# Reading a nanobody interface on a Blautia flavodoxin-domain protein

The target is a flavodoxin domain-containing protein from Blautia; the sequence shown may be one domain of it.

Target sequence: MREVIIYCSKTGFTKRYAQWLQESLGCSCIPWEEVQTVDLGSYDTVIFASWIHAGKIQQLPWFLSQSLKAATKIVLVTGAAPPDNEETRRTLEANFKDCRQEEYKVFYLQSGLCYEKMGWKDRLMMKVFSKMLDRMKEKDGTKKEMAGLVKNSFDYSKRENLQPVIEYAERHCR

Starting nanobody, the first reference, with both chains numbered sequentially as shown: QVQLVETGGGLVQPGGSLRLSCTASGFTSLRDVTTWYRQAPGKQRELVAVINPYINWANYTDSVRGRFTISRDNTKNMVYLQMNSLKPEDTAVYYCNVLGNPSWGQGTQVTVSS

Structure prediction before any mutation:
């Protein structure tokens, strides 16, 4: 069985997940920028890893447009929001709304937020956003969790988050 | 400066739905945090919903939670407020804005009346 990971990463979180998965599966791991050097039709499992930006999974339209013969197609989606975030769930549904549910297996992996890699304008916007969240009268714990998270840089990427992905890939690789 | 245009308001019966739209000229980043506010007659302008596309997260004031949904369409550079199960207390002029922008659009009137 032949597996390939293609990853699209901007701040390194998605790349880290892709590299951890590569170490566990022992397969090819190719950055999106080099994907035309690879014959995707020769693989039995194709894993596309990317990140959410402004409600869109980056480079997902390219991936969905490929006529892959692979029996197993996996999409790994990274984002700073917690896994139980309703907006993330809606965003995933919207990005795949025209796909048959059994065609792609989708996993969400929490990544992080790195203020050190933001420009000063974005950092200021996030600070104002954090203060706005503090002013919203809210009894839902979801708002309180996010308000705390965005005050500082954080990194919730963990190798253990890939365990369901590894189990799925190994089950369908056989 | 960002210029904002709100559309989609109107007269609707209780229990009805409307979708408000917001276009903004001068957006410089797809990561702009966008808000909806409303102002009822004789009341202060109040925050209704916020979406932060940088972290893909949205939130709502309690009075509209579960009934309203803020969303963003980056291909059309538009922000929406889907308003379901409308109540007379939702009657207000609705405004969109980007966080930190001092200028407001004209807003769009939503009237919920039987």
């Amino acid at each position: 069985m032949r597996e390939v990971i293609i990853y699209c990463s901007k701040t390194g979180f998605t790349k880290r997940y892709a590299q951890w998965l590569q170490e566990s599966l022992g397969c090819s791991c190719i950055p999106w920028e080099e994907v035309q050097t690879v014959d995707l039709g020769s693989y039995d499992t194709v894993i596309f890893a990317s990140w959410i930006h402004a409600g869109k999974i980056q480079q997902l339209p390219w991936f969905l447009s490929q006529s892959l013969k692979a029996a197993t197609k996996i999409v790994l989606v990274t984002g700073a929001a917690p896994p139980d975030n309703e907006e993330t769930r809606r965003t995933l549904e919207a990005n795949f709304k025209d796909c048959r549910q059994e065609e792609y297996k989708v996993f969400y992996l929490q990544s992080g937020l790195c203020y050190e890699k933001m420009g000063w304008k974005d950092r200021l916007m996030m600070k104002v956003f954090s203060k706005m969240l503090d002013r919203m009268k809210e009894k839902d714990g979801t708002k309180k969790e996010m308000a705390g998270l965005v005050k500082n840089s954080f990194d919730y990427s963990k190798r253990e988050n890939l365990q369901p992905v590894i189990e799925y890939a190994e089950r369908h690789c056989r | 400066q960002v210029q904002l245009v709100e559309t989609g308001g109107g007269l609707v019966q209780p229990g009805g739905s409307l979708r408000l739209s917001c276009t903004a000229s001068g957006f410089t980043s797809l990561r702009d945090v966008t808000t909806w506010y409303r102002q009822a007659p004789g009341k202060q302008r109040e925050l209704v919903a916020v979406i932060n596309p940088y972290i893909n997260w949205a939130n709502y004031t309690d009075s509209v939670r579960g009934r309203f949904t803020i969303s963003r369409d980056n291909t059309k550079n538009m922000v929406y407020l889907q308003m379901n199960s409308l109540k007379p207390e939702d009657t207000a002029v609705y405004y969109c804005n980007v966080l930190g922008n001092p200028s407001w659009g004209q807003g769009t009137q939503v009237t919920v009346s039987s």

Every structure and outcome below is a prediction model's view of the interface, and nothing here was measured in a lab.

## Across CDR1, CDR2 and CDR3

After the mutations T to A at position 35 (CDR1), N to T at 52 and N to M at 59 (both CDR2), and L to R at 99 (CDR3), does binding to the target go down? In the reference, T35 rests on the target's M132, N52 on its F129, N59 on its K143, and L99 on its V128, F129 and M132.

Result: Yes, it is predicted to go down, and by a large margin. The model settles on no clear placement, so there are no new contacts to read. A charged R99 among oily target side chains may contribute, but the mutations came together and none can be singled out. The reference stays.

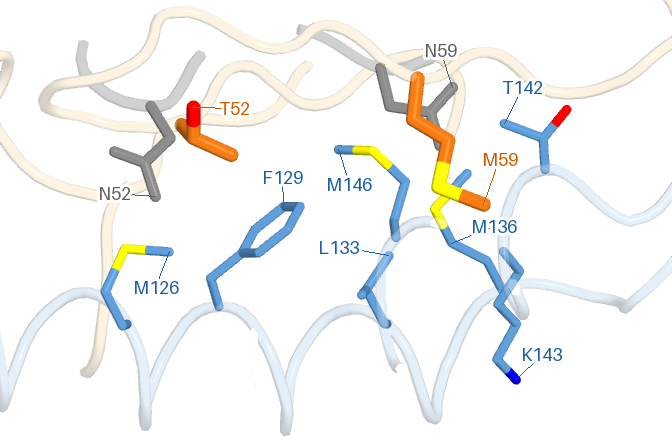
N to M at position 59 and N to T at 52 near the target's F129, M136 and K143, with the old side chains gray, the new ones orange and the target's residues blue. Only one of the repeated predictions is pictured each time, with dashes for its possible hydrogen bonds; a bond that most other predictions lack is treated as absent in the text.

Classify the effect of L to N at position 30, R to G at 31 (both CDR1), N to D at 52 and N to L at 56 (both CDR2) on binding to the target as increased, decreased or unchanged. L30 only grazes the target's H53 and A54. R31 touches H53 and D122, with a salt bridge to D122. N52 meets F129, and N56 touches I52 and T91, with an H-bond to T91.

Result: Decreased, the model predicts, and plainly. N30 and G31 hold no steady target contact. D52 stays on F129, while L56 touches I52, T88 and T91 and its backbone H-bonds to N85. Y54 gains D122 and M126. Losing the R31 charge pair is one possible cost, though not an isolated one. The reference is kept.

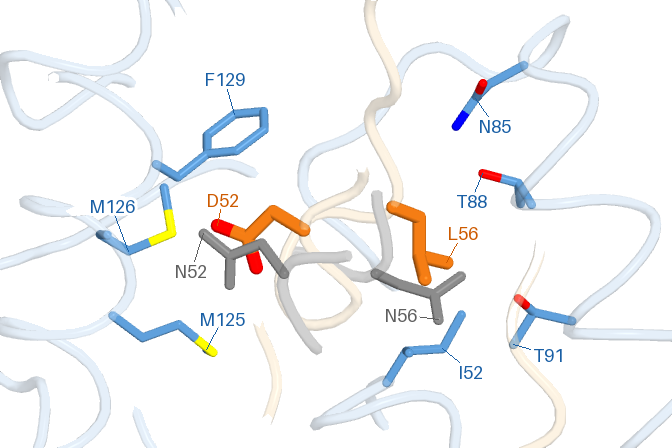
N to L at position 56 and N to D at 52, with the target's I52, T88, T91 and F129 among the residues drawn.

If T to L at position 35, I to F at 51, N to S at 56 and A to E at 58 went into the binder, would the complex with the target be more or less stable? T35 touches the target's M132, and N56 its I52 and T91. In CDR2, I51 and A58 merely brush E87.

Result: About equally stable, by prediction. F51 reaches the target's A54 and G55, and S56 H-bonds to the backbone of I52. L35 now only skims M132, and E58 skims E87 and T91. Elsewhere, L47 loses M132, V50 loses F129, and P53 loses its backbone H-bond with A54. Gains and losses may roughly cancel. The reference does not change.

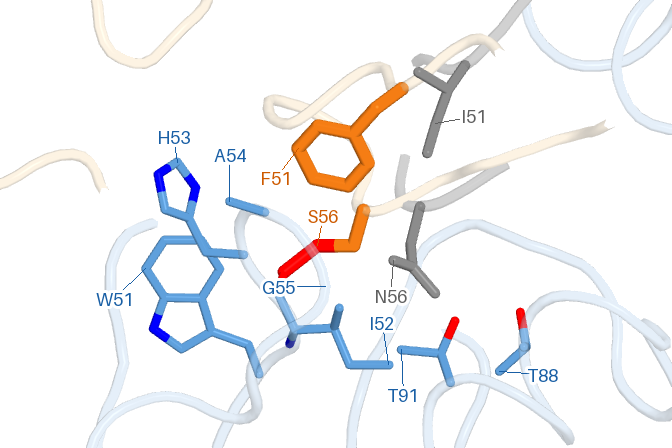
N to S at position 56 and I to F at 51, beside the target's I52, A54, G55 and T91.

Does the set L to I at position 30, R to L at 31, I to V at 51 and N to Y at 56 improve binding to the target? The old residues are familiar: L30 near H53 and A54, R31 paired with D122, I51 grazing E87, and N56 on I52 and T91.

Result: No, it is predicted to make binding much worse. No trustworthy pose emerges. L31 cannot form a charge pair with the target's D122, which may matter, but the effects cannot be separated. This design is dropped.

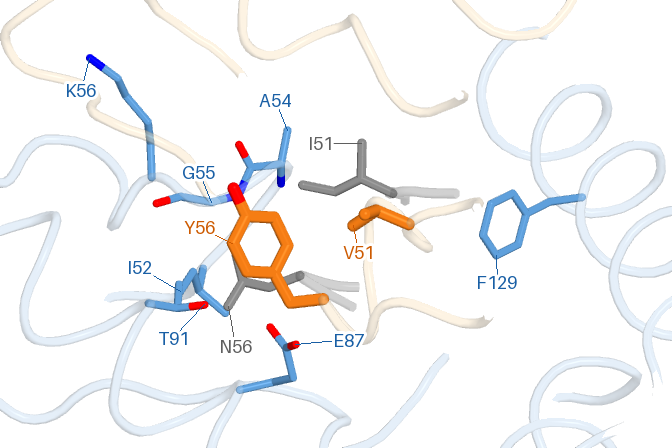
N to Y at position 56 and I to V at 51, with the target's I52, G55, E87 and T91 among the residues drawn.

## CDR1 and the neighboring CDR2 loop

What happens to binding of the target when the binder carries D to G at position 32? This CDR1 residue has no steady contact with the target in the reference.

Result: Binding probably stays level. G32 just brushes the target's M125, while N59 loses K143. With no steady contact at D32, there was probably little to lose. The reference still stands.

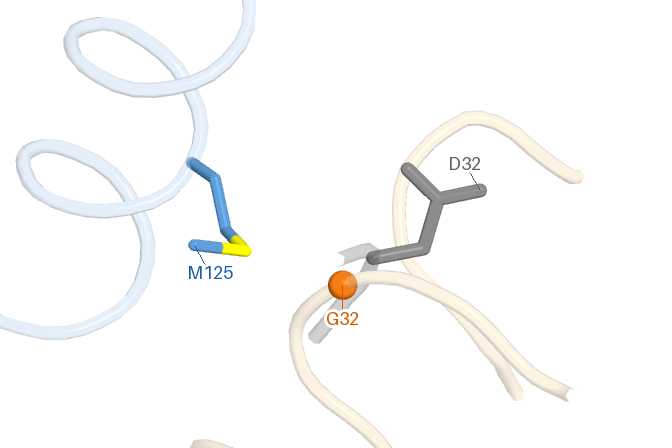
D to G at position 32, near the target's M125.

Predict the consequence of V to A at position 33, P to Y at 53, Y to N at 54 and I to L at 55 for target engagement. V33, in CDR1, touches the target's M125 and F129. In CDR2, P53 touches A54 and shares a backbone-to-backbone H-bond with it, Y54 meets L113 and M118, and I55 meets A80 and F129.

Result: Probably much weaker engagement. The predicted complex has no reliable arrangement. A33 and N54 offer less oily surface than V33 and Y54, a plausible part of the loss, but no single mutation can be blamed. The reference remains in place.

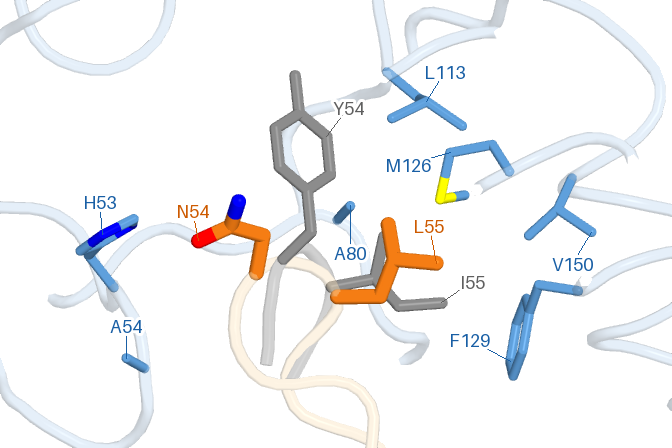
I to L at position 55 and Y to N at 54, laid onto the earlier design's pose, near the target's A80, L113 and F129.

After R to D at position 31, V to L at 33, N to R at 52 and L to M at 99, is binding to the target going down? R31 pairs with the target's D122, V33 touches M125 and F129, N52 touches F129, and L99 touches V128, F129 and M132.

Result: Yes, it is expected to go down, sharply. Again the model commits to no pose. D31 would bring a negative charge to where R31 met the negative D122, so repulsion is a fair guess, untested on its own. Nothing is carried forward.

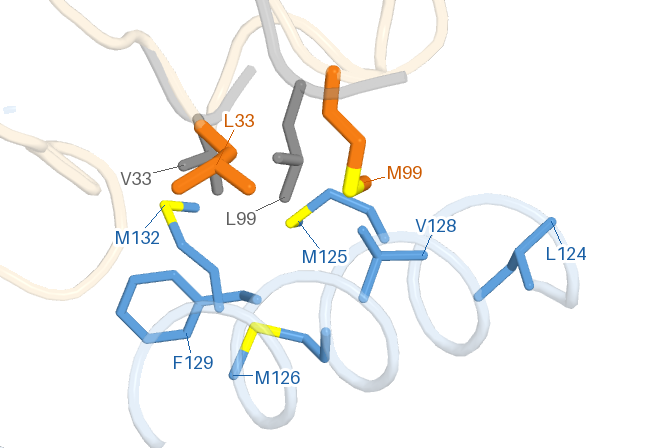
L to M at position 99 and V to L at 33, laid onto the earlier design's pose, near the target's M125, V128, F129 and M132.

Classify the effect of V to Y at position 33 on binding to the target as increased, decreased or unchanged. V33 sits against the target's M125 and F129.

Result: Decreased, plainly, in the prediction. Y33 keeps both neighbors and adds an H-bond to the backbone of M125. Y54 gains D122, I55 gains L113 and W57 gains V150, but N56 loses T91 and N59 loses K143. The contacts alone do not explain the drop; the bulk of tyrosine may disturb the fit. V33 is retained.

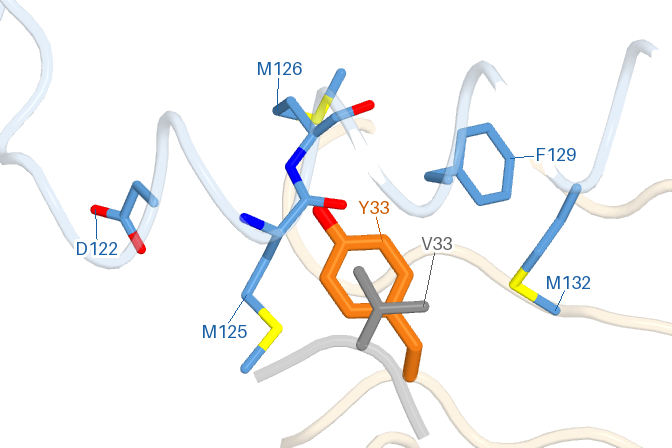
V to Y at position 33, beside the target's M125 and F129.

If L to I at position 30, N to M at 52, P to N at 53 and I to V at 55 went into the binder, would the complex with the target be more or less stable? L30 grazes H53 and A54, N52 touches F129, P53 is bonded to A54 through its backbone, and I55 touches A80 and F129.

Result: Less stable, plainly, by prediction. I30 has no steady contact. M52 reaches M125, M126 and F129, and V55 reaches A80, L113, M126 and F129. N53 still touches A54 but loses the backbone H-bond. Y54 gains D122 and M126, and W57 gains A80; V33 loses M125, N56 loses I52 and N59 loses K143. Why the added contacts fail to help is unclear. The reference holds.

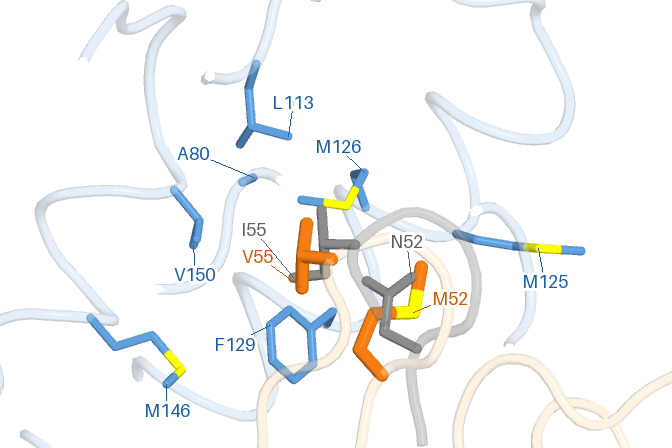
I to V at position 55 and N to M at 52, near the target's L113, M125, M126 and F129.

## CDR2 positions 55 to 59 and the CDR3 tip

Does I to Y at position 55 improve binding to the target? I55 touches the target's A80 and F129.

Result: No, it is predicted to make binding much worse, and no dependable pose appears. Tyrosine is larger and more polar than isoleucine, so it may not suit this oily spot. I55 stays in the reference.

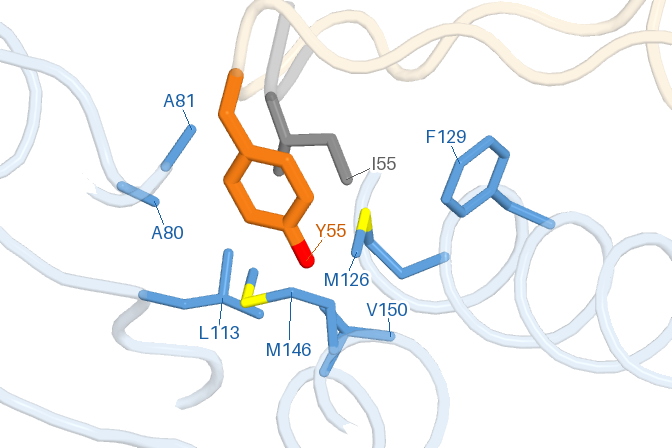
I to Y at position 55, with the target's A80, L113, M126 and F129 among the residues drawn.

What happens to binding of the target when the binder carries N to F at position 59? N59, late in CDR2, touches the target's K143.

Result: Binding probably improves, plainly. F59 touches F129, L133, M136 and K143. I55 gains V150, and W57 gains A81 and T142. An oily aromatic ring probably suits these largely oily neighbors. F59 enters the reference.

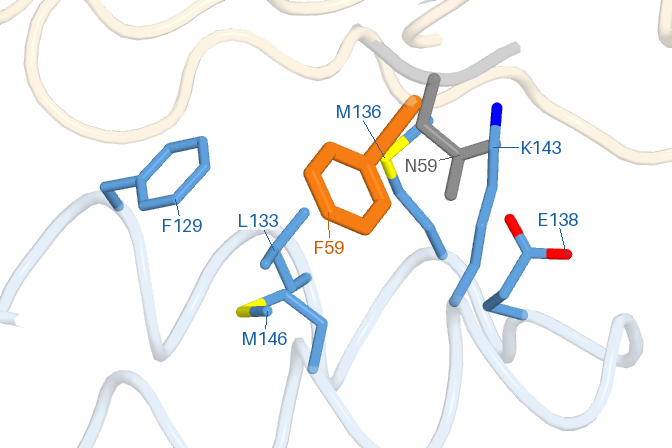
N to F at position 59, near the target's F129, L133, M136 and K143.

Predict the consequence of W to Y at position 57, F to N at 59, L to G at 99 and G to D at 100 for target engagement. W57 touches the target's A81, P82, N85, E87, T142, K143 and M146. F59 has the neighbors just described, L99 touches M125 and V128, and G100 has no steady contact.

Result: Probably stronger engagement, by a plain step. Y57 touches P82, N85, F129 and M146. N59 touches L133, M136 and K143 and H-bonds to E138. G99 only brushes M125, but D100 touches V128 and M132 and forms a salt bridge with K131. R31 gains an H-bond to H53, V33 gains V128 and I55 gains M126; I55 loses V150, A58 its backbone H-bond to K143, and R72 its contact with A54. The new charge pair is a likely help, though not isolated. All of these mutations join the reference.

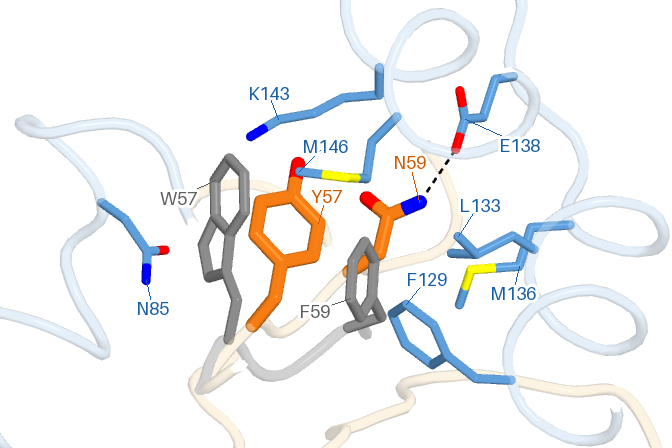
W to Y at position 57 and F to N at 59, near the target's N85, F129, M136, E138 and M146.

After N to D at position 56, is binding to the target going down? N56 now touches the target's I52, E87 and T91. Its backbone H-bonds to N85, and its side chain to T91 and to the backbone of E87.

Result: Yes, it is predicted to go down, plainly. D56 keeps I52 and the backbone H-bond to N85, and its side chain H-bonds to the backbone of G55, but E87 and T91 are lost. R65 gains K143, and P53 loses A54. A negative charge near the target's E87 is probably unwelcome. N56 stays.

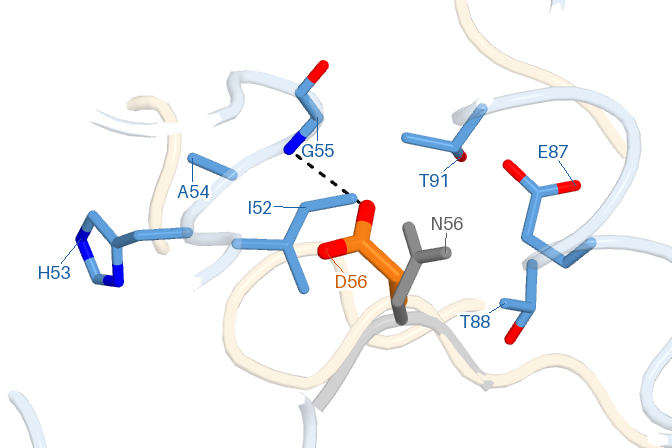
N to D at position 56, with the target's I52, G55, E87 and T91 among the residues drawn.

## The CDR2 loop and its partners in CDR1 and CDR3

Classify the effect of P to E at position 53 and Y to K at 57 on binding to the target as increased, decreased or unchanged. P53 touches A54 and is bonded to it backbone to backbone; Y57 touches P82, N85, F129 and M146.

Result: Decreased, strongly, by prediction, with no settled pose. K57 replaces an aromatic ring with a charged chain beside several oily residues, a plausible cost that E53 keeps from being isolated. Neither mutation is kept.

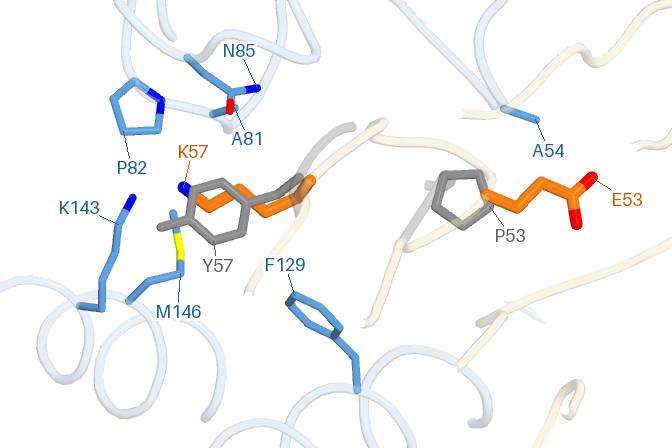
Y to K at position 57 and P to E at 53, laid onto the earlier design's pose, near the target's A54, P82, F129 and M146.

If V to I at position 33, N to I at 52, N to G at 56 and D to E at 100 went into the binder, would the complex with the target be more or less stable? V33 touches M125, V128 and F129, and N52 touches F129. N56 has its H-bonds to N85, E87 and T91, and D100 its salt bridge with K131.

Result: Much less stable, the model predicts, and the pose is lost. G56 has no side chain to replace the H-bonds N56 makes with its own, which may be part of the story; the rest cannot be untangled. The reference is untouched.

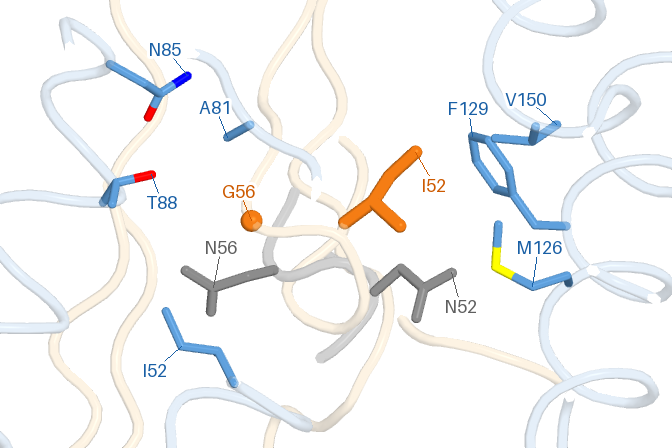
N to G at position 56 and N to I at 52, with the target's I52, N85, T88 and F129 among the residues drawn.

Does the pair Y to L at position 54 and N to S at 56 improve binding to the target? Y54 touches H53, M118 and D122, and N56 has the contacts described above.

Result: Yes, plainly, in the prediction. L54 touches D122, M125 and M126 and shares a backbone-to-backbone H-bond with A54. S56 H-bonds to T88 through its backbone and touches T91. A58 gains a backbone H-bond to N85, while R31 loses its H-bond to H53 and P53 loses A54. Oily leucine probably suits the two methionines, but the pair was tried only together. Both mutations enter the reference.

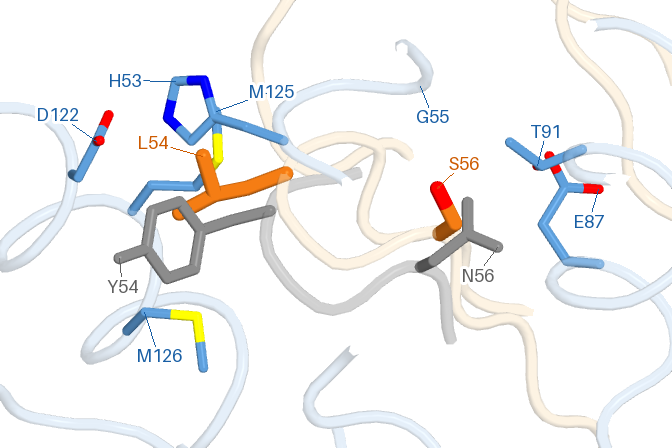
N to S at position 56 and Y to L at 54, near the target's T91, D122, M125 and M126.

What happens to binding of the target when the binder carries D to N at position 32, L to P at 54, I to V at 55 and S to Y at 56? D32 now touches M125, I55 touches M126 and F129, and L54 and S56 have the contacts just gained.

Result: Binding probably deteriorates, and badly, without a convincing pose. Proline restricts the backbone at position 54, where a backbone H-bond is in use, so it may be one cause among several. The reference stands.

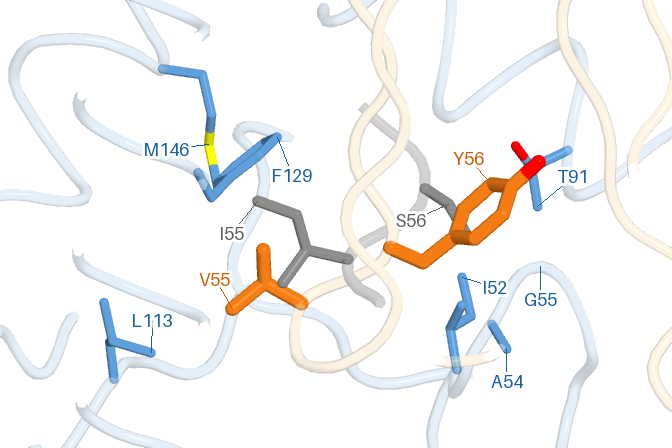
S to Y at position 56 and I to V at 55, with the target's I52, T91, L113 and F129 among the residues drawn.

Predict the consequence of S to L at position 56 for target engagement. S56 H-bonds to T88 through its backbone and touches T91.

Result: Probably much weaker engagement. L56 touches I52 and T91, and its backbone H-bonds to N85 instead of T88. L54 loses its backbone H-bond with A54, P53 gains A54 and a backbone H-bond with G55, and Y57 loses A81 and N85. Leucine's larger, oily side chain probably disturbs the loop. S56 is kept.

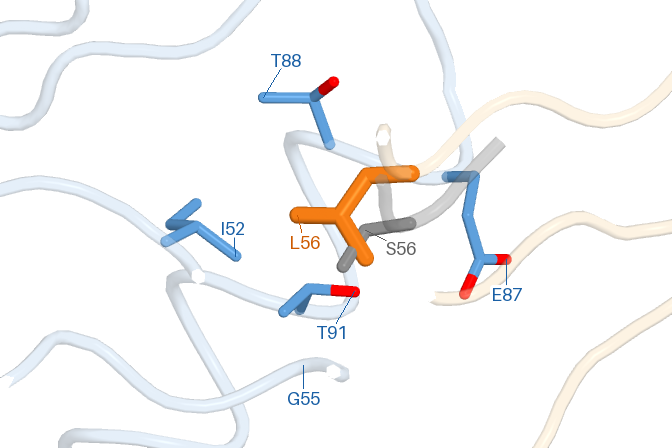
S to L at position 56, near the target's I52, E87, T88 and T91.

## The best design as a whole

The best design is the reference carrying L54, S56, Y57, N59, G99 and D100. It is predicted to bind far more strongly than the starting nanobody.

Final sequence: QVQLVETGGGLVQPGGSLRLSCTASGFTSLRDVTTWYRQAPGKQRELVAVINPLISYANYTDSVRGRFTISRDNTKNMVYLQMNSLKPEDTAVYYCNVGDNPSWGQGTQVTVSS

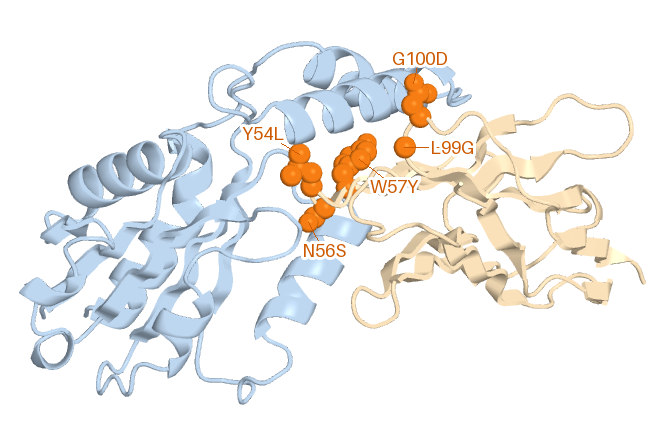
The whole final complex, target pale blue and binder pale orange, with the side chains that differ from the start as orange spheres.

## What this target wants from a binder

The predictions favor an oily center facing the target's M125, M126, F129, M132 and M136. V33, V50, L54 and I55 supply it, with L47 at its edge. Valine at 33 looks well sized: tyrosine alone costs binding, while alanine, leucine and isoleucine appear only in losing groups. At 55, keep isoleucine; tyrosine alone is heavily penalized.

Position 56 favors a small polar residue. Serine does well beside L54, whereas aspartate and leucine each lose on their own. Position 57 favors an aromatic ring: both tryptophan and tyrosine appear in strong references, and lysine only in a losing pair. Position 59 accepts phenylalanine, which helps alone in the earlier setting, or asparagine, which H-bonds to E138 in the final one.

At the edges, charge should be matched. D100 pairs with the target's K131, and R65 with its E138. Avoid extra negative charge near E87, and treat proline at 54 with caution, since it was tried only in company.